Fitting a nanobody to a charged site on a carboxypeptidase family protein

Charged side chains are costly to pull out of water, so a binder that covers them must supply hydrogen bonds or opposite charges in return. That was the problem at this site on a carboxypeptidase family protein from Chromatiaceae, where acidic and basic residues lay among nonpolar ones. The binder was a nanobody, numbered sequentially along its chain and not by an antibody scheme. Every structure and binding outcome here came from prediction, and none from measurement.

Target sequence: MPTDGQSSQIKTDGGIRYVSGGVGESERSELNALSSQFNLHLMFATQGSGESFSAMRVNILDGRHGSVLTAVSQGPWFYAQLPPGDYSVEVIPSGERGEDQIQRKAVHLDGANPSKLDFYWKR

Starting nanobody: QVQLQESGGGLVQAGGSLRLSCAASGTTVSTNTSGWYRQAPGKERELVASITIAGITRYADSVKGRFTISRDNAKNTVYLQMNSLKPEDTAVYYCAVWVFLGAGTTNPDKYWGQGTQVTVSS

Predicted starting complex, target first:
Amino acid sequence: MPTDGQSSQIKTDGGIRYVSGGVGESERSELNALSSQFNLHLMFATQGSGESFSAMRVNILDGRHGSVLTAVSQGPWFYAQLPPGDYSVEVIPSGERGEDQIQRKAVHLDGANPSKLDFYWKR
Amino acid sequence: QVQLQESGGGLVQAGGSLRLSCAASGTTVSTNTSGWYRQAPGKERELVASITIAGITRYADSVKGRFTISRDNAKNTVYLQMNSLKPEDTAVYYCAVWVFLGAGTTNPDKYWGQGTQVTVSS
Repeated sequence: MPTDGQSSQIKTDGGIRYVSGGVGESERSELNALSSQFNLHLMFATQGSGESFSAMRVNILDGRHGSVLTAVSQGPWFYAQLPPGDYSVEVIPSGERGEDQIQRKAVHLDGANPSKLDFYWKR
Repeated sequence: QVQLQESGGGLVQAGGSLRLSCAASGTTVSTNTSGWYRQAPGKERELVASITIAGITRYADSVKGRFTISRDNAKNTVYLQMNSLKPEDTAVYYCAVWVFLGAGTTNPDKYWGQGTQVTVSS
């Protein structure tokens, strides 16, 4: 059984720290409190009539298309701490037709400020 | 101009195997997500398998454990190995590639091959 009040957990994979969440106000407060620890902030939003979270397959690649991080989002927000450099962020919704909705955005990360990437889909 | 050429379809008995190939030109499979779809008569086209540029694969539940997507970057070709074929696998199989045509492009253009028929007899 989960403990009382689930919290967003920071994970580490290949030396890269990341966290995802933001389902509901409690998780948004948790991620806001953590946001300064991460230099890459991703937000996923779906436009449409119903509001439901769909998991996103997140793939972060370096400049040589080498995989740096592969993870599945746990909410509409995804934070990662990456070394400075140039990256491509590829996001594929997990649903039946997710590959048809793949998006990719480039980002440059430095040590000064976090970078934010927003991904939007039509319903 | 992007072109996708499927091959390897045909008639096979249930329990048999086929390997489909999709040779790409005008784009590279190593820098784009690729997939295989199928369409049986009277049905909608459905995703069978996909492979991302990081090599992460996904399969339809109906083919898990029987089909394997792979690619050969040197030959610019995507494969679908189909084992333990069933009559329900009978369909036209299509290769698809989602191509990002510029460094600043967020949404790809999707390209299709012409399709290759797979017929599985009982």

At the start, the binder's Ser50 and Arg58 met the target's helical Glu99, while Tyr37 and Lys110 met the neighboring Asp100, and Trp98 reached both. The third binding loop, CDR3, ran along target residues Ile102 to Lys105. Each variant was compared with the parent, meaning the best design up to that point.

The first variant changed Thr33 to Met in CDR1 and Thr106 to Asp in CDR3. Thr33 had grazed the target's Glu90, Ile92, Glu99 and Ile102. Thr106 had rested against the target's Gln103 and Lys105, with a backbone hydrogen bond to Arg104. Relative to the parent, the pair was predicted to strongly disfavor complex formation. No reliable binding geometry emerged, so the contacts offered no explanation, and the parent stayed.

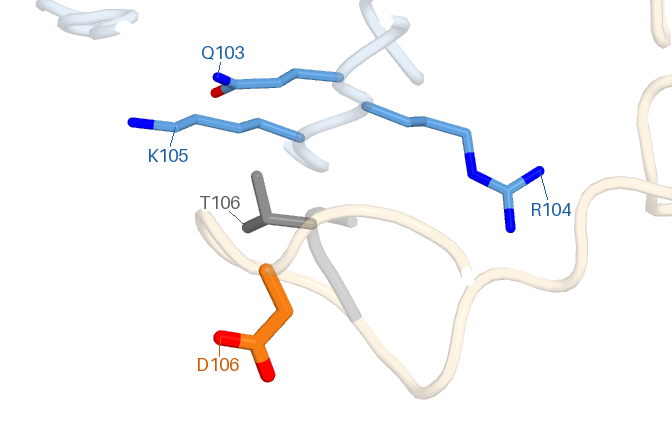
Thr106 to Asp beside target Gln103, Arg104 and Lys105, with the old side chain gray, the new one orange and the target's residues blue. These views use one predicted model apiece and draw its polar contacts as dashes; only those that persist from model to model count as bonds in the text.

Thr33 to Val came next, with Arg58 to Gln in CDR2. Arg58 had formed a salt bridge with the target's Glu99 and a hydrogen bond to the Gly95 backbone, while lying against the like-charged Arg57. With the parent as the baseline, the mutations sharply lowered predicted affinity and were dropped. The complex could not be placed with confidence. Glutamine may have sacrificed the salt bridge, although valine also removed a hydroxyl near acidic groups.

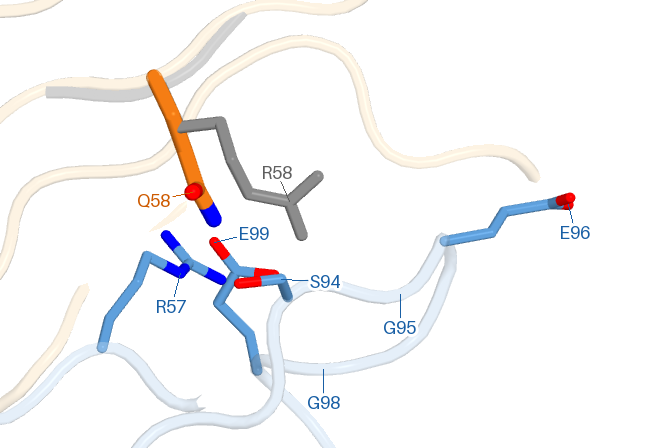
Arg58 to Gln, overlaid on the parent's pose, with target Arg57, Gly95 and Glu99.

Another variant combined Asn32 to Ala in CDR1 with Ala54 to Arg in CDR2. Asn32 had only brushed the target's Arg104, and Ala54 its Asn59, Leu61 and Ser67. The variant was predicted to bind far less strongly than the parent and was set aside. Its position on the target was uncertain. A long arginine may not have fitted where a methyl group had sat, or Asn32 may have helped shape its loop.

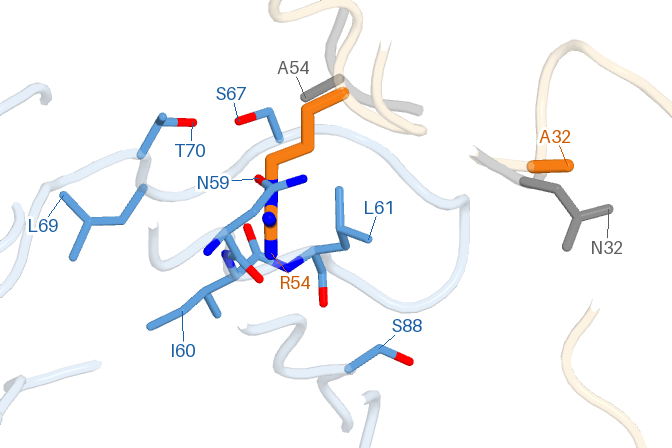
Ala54 to Arg and Asn32 to Ala, overlaid on the parent's pose, near target Asn59, Leu61 and Ser67.

Ser50 to His in CDR2 was paired with Pro108 to Val in CDR3. Ser50 had hydrogen-bonded to the target's Glu99, and Pro108 had leaned on its Ile102. Computationally, this binder bound very unfavorably compared with the parent, which was kept. No dependable complex was found. A serine-sized space might not admit a ring, and replacing proline removes a backbone restraint.

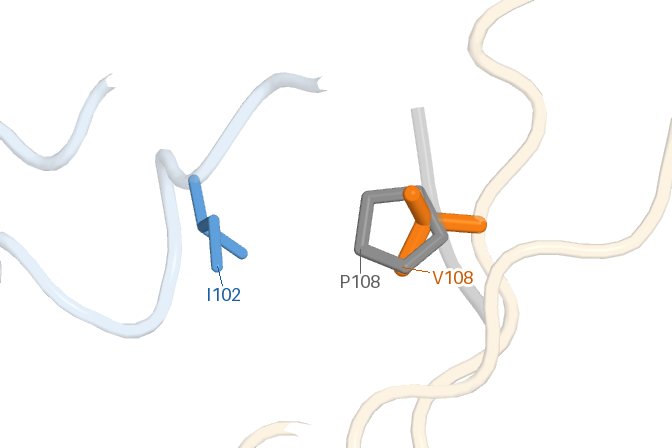
Pro108 to Val, overlaid on the parent's pose, beside target Ile102.

Two CDR3 mutations followed, Trp98 to Asn and Asn107 to Gln. Trp98 had covered the target's Glu99, Asp100 and Ile102, hydrogen-bonding to the Glu99 backbone and to Asp100. Asn107 had just reached the target's Ile102 and Gln103. Predicted recognition was poorer than in the parent, and neither mutation was retained. The arrangement of the complex was unresolved. Losing tryptophan was the likelier cause, since asparagine can donate hydrogen bonds but cannot replace a broad aromatic surface.

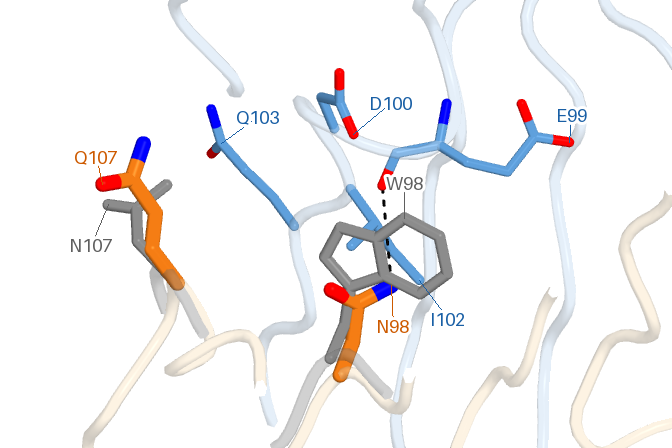
Trp98 to Asn and Asn107 to Gln with target Glu99, Asp100, Ile102 and Gln103.

Asn32 to Thr and Thr33 to Val altered adjacent CDR1 residues, which had lightly touched the target's Arg104 and the patch around its Ile92, respectively. The computed verdict was strongly detrimental, leaving the parent in place. No trustworthy pose resulted. Both new side chains branch next to the backbone, which could have disturbed the loop, but the faint original contacts did not explain the loss.

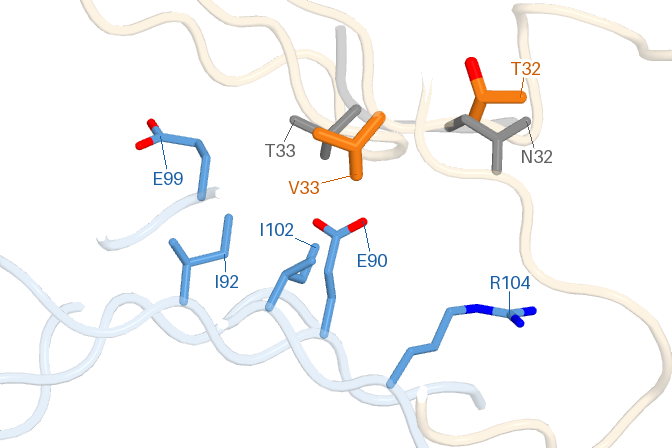
Thr33 to Val and Asn32 to Thr with target Glu90, Ile92, Glu99, Ile102 and Arg104.

Phe100 to Leu was tested with Pro108 to Arg. In CDR3, Phe100 had spread over the target's Ile102, Gln103 and Arg104, with Pro108 also against Ile102. In the prediction, the pair seemed to heavily disfavor complex formation, and it was discarded. The binder had no well-defined placement. Both mutations removed rings from around Ile102, plausibly leaving that nonpolar side chain less well covered.

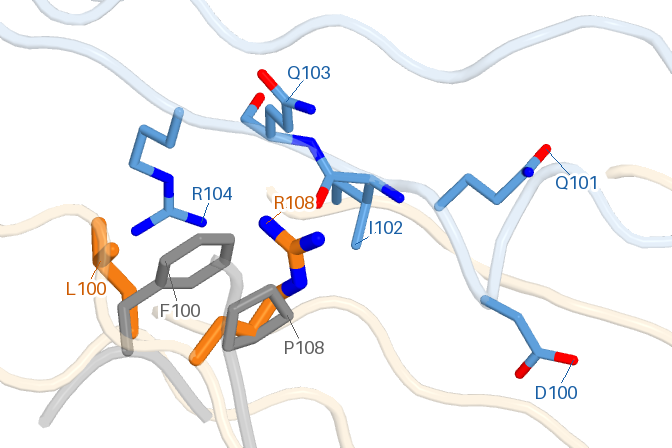
Phe100 to Leu and Pro108 to Arg, overlaid on the parent's pose, with target Ile102, Gln103 and Arg104.

Thr33 to Met was then combined with Ile53 to Thr in CDR2. Thr33 had made only glancing contacts, while Ile53 had lain against the target's Leu61 and His65. The mutations raised predicted affinity over the baseline, and this variant became the parent. Met33 settled against the target's Glu99 and Ile102. Thr53 gave up His65 but kept Leu61 and hydrogen-bonded to Glu90. The binder's framework Leu47 also gained contact with Glu99, while Phe100 lost its contact with Gln103. Methionine probably filled spare room, and threonine suited a spot that was partly nonpolar and partly acidic. Met33 had fared badly alongside Asp106, so it could not be credited alone.

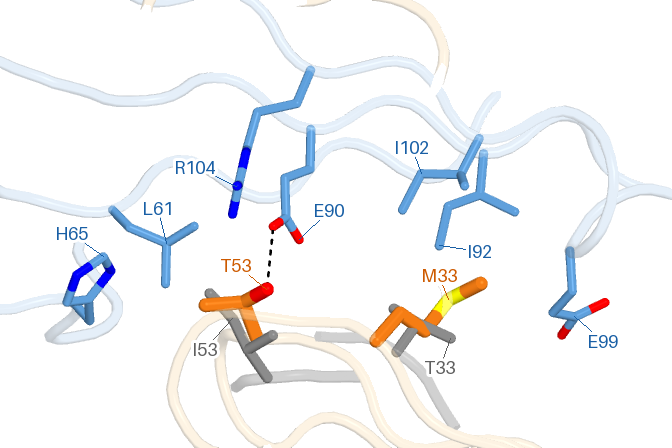
Ile53 to Thr and Thr33 to Met with target Leu61, His65, Glu90, Glu99 and Ile102.

The next variant carried Thr31 to Ile in CDR1 and Thr106 to Ile. Thr31 had touched the target's His65 and made a backbone hydrogen bond to Arg104, while Thr106 had rested on Gln103 and Lys105. Modelled binding was much weaker than the parent's, and both mutations were left behind. Ile31 had no lasting contact. Ile106 lay against the target's Lys105 and bonded backbone to backbone with Arg104, and Phe100 regained Gln103. However, Thr53 lost both Leu61 and Glu90, suggesting that the CDR1 and CDR2 side of the interface had shifted.

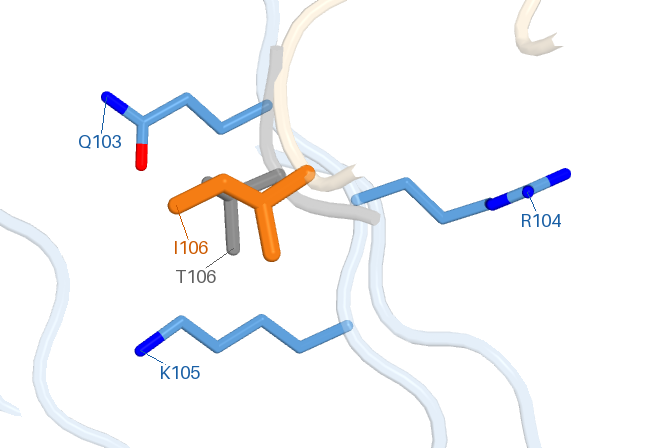
Thr106 to Ile beside target Gln103, Arg104 and Lys105.

Ile56 to Gly in CDR2 was joined with Thr106 to Asp. Ile56 had contacted the target's Thr70, and Thr106 its Gln103 and Lys105. Computationally, this binder bound favorably compared with the parent and replaced it. Gly56 made no persistent contact. Asp106 formed a salt bridge with the target's Lys105 and a backbone hydrogen bond with Arg104. Charge pairing was a plausible source of the gain, though glycine may have contributed. Met33 and Asp106, rejected together earlier, now coexisted with Thr53 and Gly56, showing how much a predicted outcome could depend on the surrounding sequence.

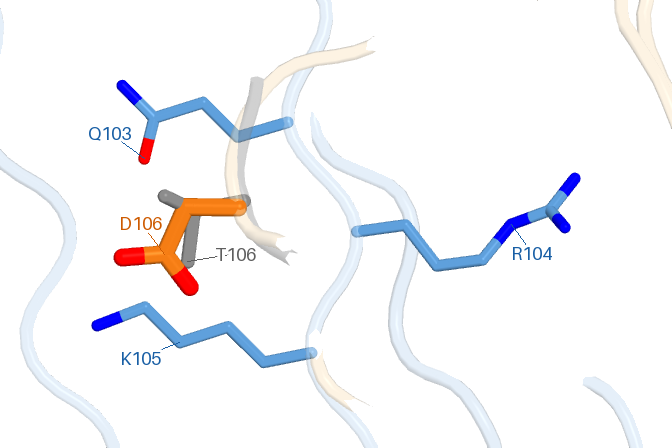
Thr106 to Asp with target Gln103, Arg104 and Lys105.

Thr53 to His was tried with Gly104 to Ser in CDR3. In this parent, Thr53 touched the target's Leu61 and hydrogen-bonded to Glu90 and Arg104, while Gly104 skimmed the target's Arg104 and Ala106. Predicted recognition was far poorer, so the parent stood. No credible geometry was obtained. Histidine may have been unable to reproduce the hydroxyl's bonds, or the loop may have needed glycine's backbone freedom.

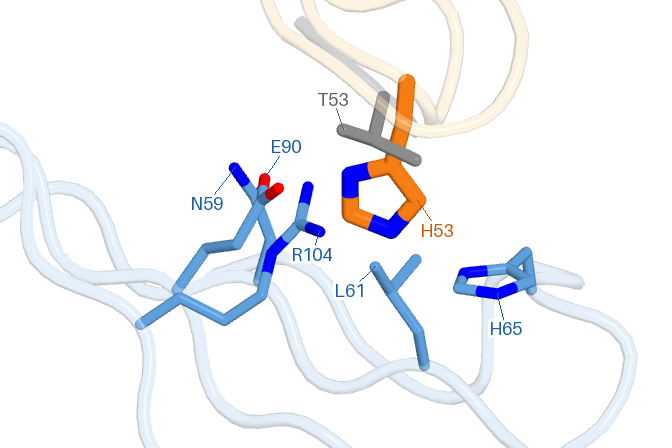
Thr53 to His, overlaid on the parent's pose, with target Leu61, Glu90 and Arg104.

Ser50 to Gly and Pro108 to His revisited the residues facing the target's Glu99 and Ile102, respectively. The computed verdict was severely detrimental, and neither was adopted. The binding mode remained uncertain. Glycine lacks the hydroxyl that had bonded to Glu99, so bulk alone seemed unlikely to explain the trouble at position 50, although proline was again lost at the same time.

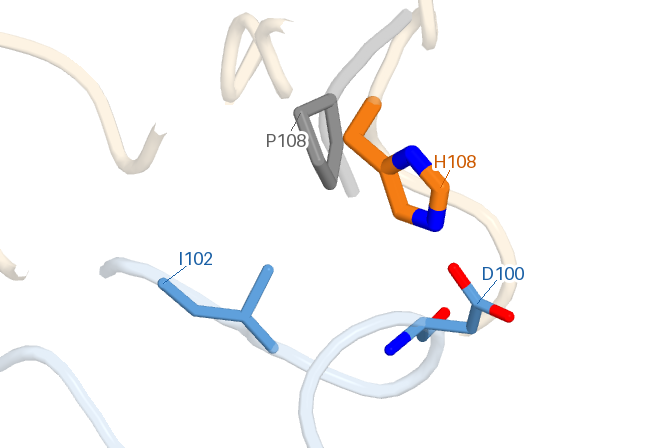
Pro108 to His, overlaid on the parent's pose, near target Asp100 and Ile102.

Ala54 to Ser accompanied Gly104 to Leu. Ala54 now sat against the target's Asn59, and Gly104 lay at the edge of the interface. Relative to the parent, the pair was predicted to greatly disfavor complex formation and was not kept. Yet Ser54 added a hydrogen bond to the target's Asn59, and the binder's Arg58 gained contact with Glu99. Leu104 found no stable partner. The contacts did not account for the loss, but both replacements of Gly104 had appeared in poor variants, hinting at a role in loop shape.

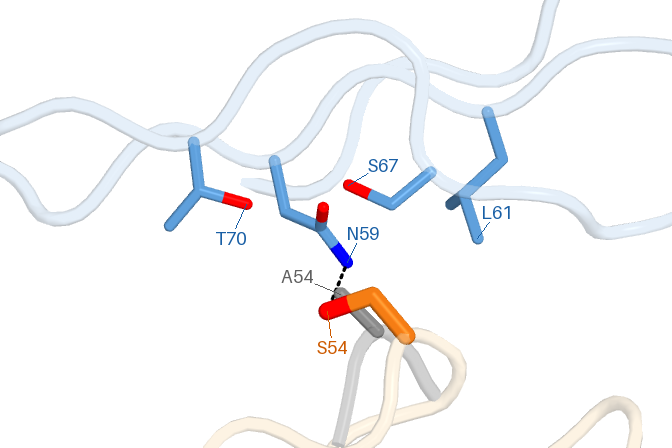
Ala54 to Ser with target Asn59, Leu61, Ser67 and Thr70.

Ser50 to Asp was combined with Pro108 to Gly, again changing the hydrogen-bond partner of the target's Glu99 and a neighbor of its Ile102. Predicted affinity fell far below the baseline, and the parent was retained. No convincing complex emerged. Aspartate would probably repel Glu99, and glycine would loosen CDR3. More generally, every replacement at these positions had removed the serine hydroxyl or the proline ring, though neither loss was tested alone.

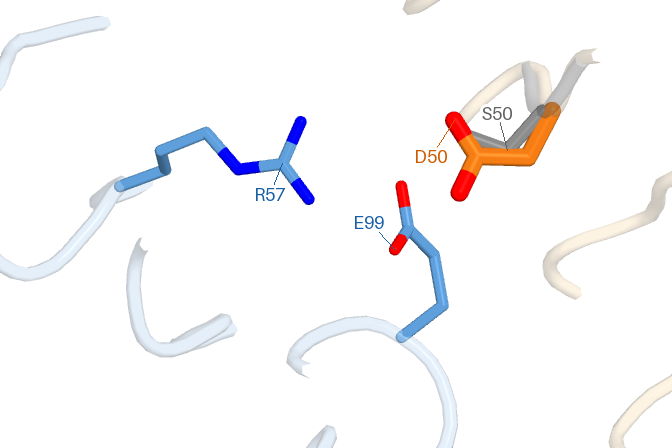
Ser50 to Asp, overlaid on the parent's pose, near target Arg57 and Glu99.

Ala103 to Gly and Asn107 to Arg both fell in CDR3. Ala103 had made no consistent contact, and Asn107 had only grazed the target's Ile102 and Gln103. The variant was predicted to bind more strongly than the parent and was carried forward. Gly103 still had no regular partner, but Arg107 lay along the target's Gln103 and hydrogen-bonded to the Tyr120 backbone. The binder's Tyr37 lost its bond to Asp100. Arginine's reach probably outweighed that loss, although added flexibility from glycine could also have helped.

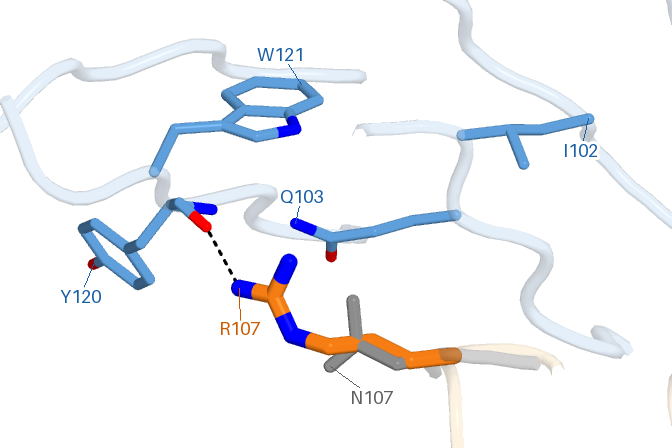
Asn107 to Arg with target Ile102, Gln103, Tyr120 and Trp121.

That variant was the best overall, with a confidently modelled interface and far better predicted binding than the start. It carried Thr33 to Met, Ile53 to Thr, Ile56 to Gly, Ala103 to Gly, Thr106 to Asp and Asn107 to Arg.

Final nanobody: QVQLQESGGGLVQAGGSLRLSCAASGTTVSTNMSGWYRQAPGKERELVASITTAGGTRYADSVKGRFTISRDNAKNTVYLQMNSLKPEDTAVYYCAVWVFLGGGTDRPDKYWGQGTQVTVSS

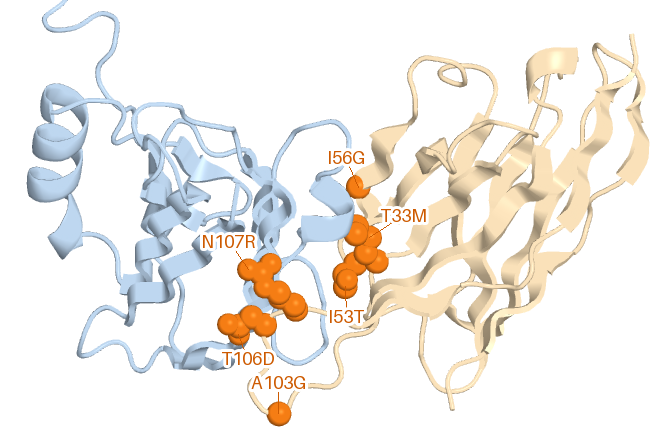
The whole final complex, with the target pale blue, the binder pale orange and the side chains that differ from the start as orange spheres.

The predictions favored meeting the target's Glu99 and Asp100 with hydrogen-bond donors and positive charges, supplied by the binder's Ser50, Arg58, Trp98 and Lys110. They favored nonpolar cover for the target's Ile102 from Met33, Trp98, Phe100 and Pro108. Elsewhere, the preferred binder had a small hydroxyl side chain at 53 between the target's Leu61 and Glu90, an acid at 106 facing Lys105, and a long donor at 107 reaching the Tyr120 backbone. Thr31 and Asp106 held the target's Arg104 through backbone hydrogen bonds.

The predictions disfavored variants that replaced the binder's Ser50, Gly104 or Pro108, shrank its aromatic residues at 98 or 100, neutralized Arg58, or put bulkier side chains at 31 or 54, or histidine at 53. Variants that changed Asn32 or placed valine at 33 also fared poorly. Because every mutation was tested with a partner, these preferences applied to combinations and remained tentative for any single position.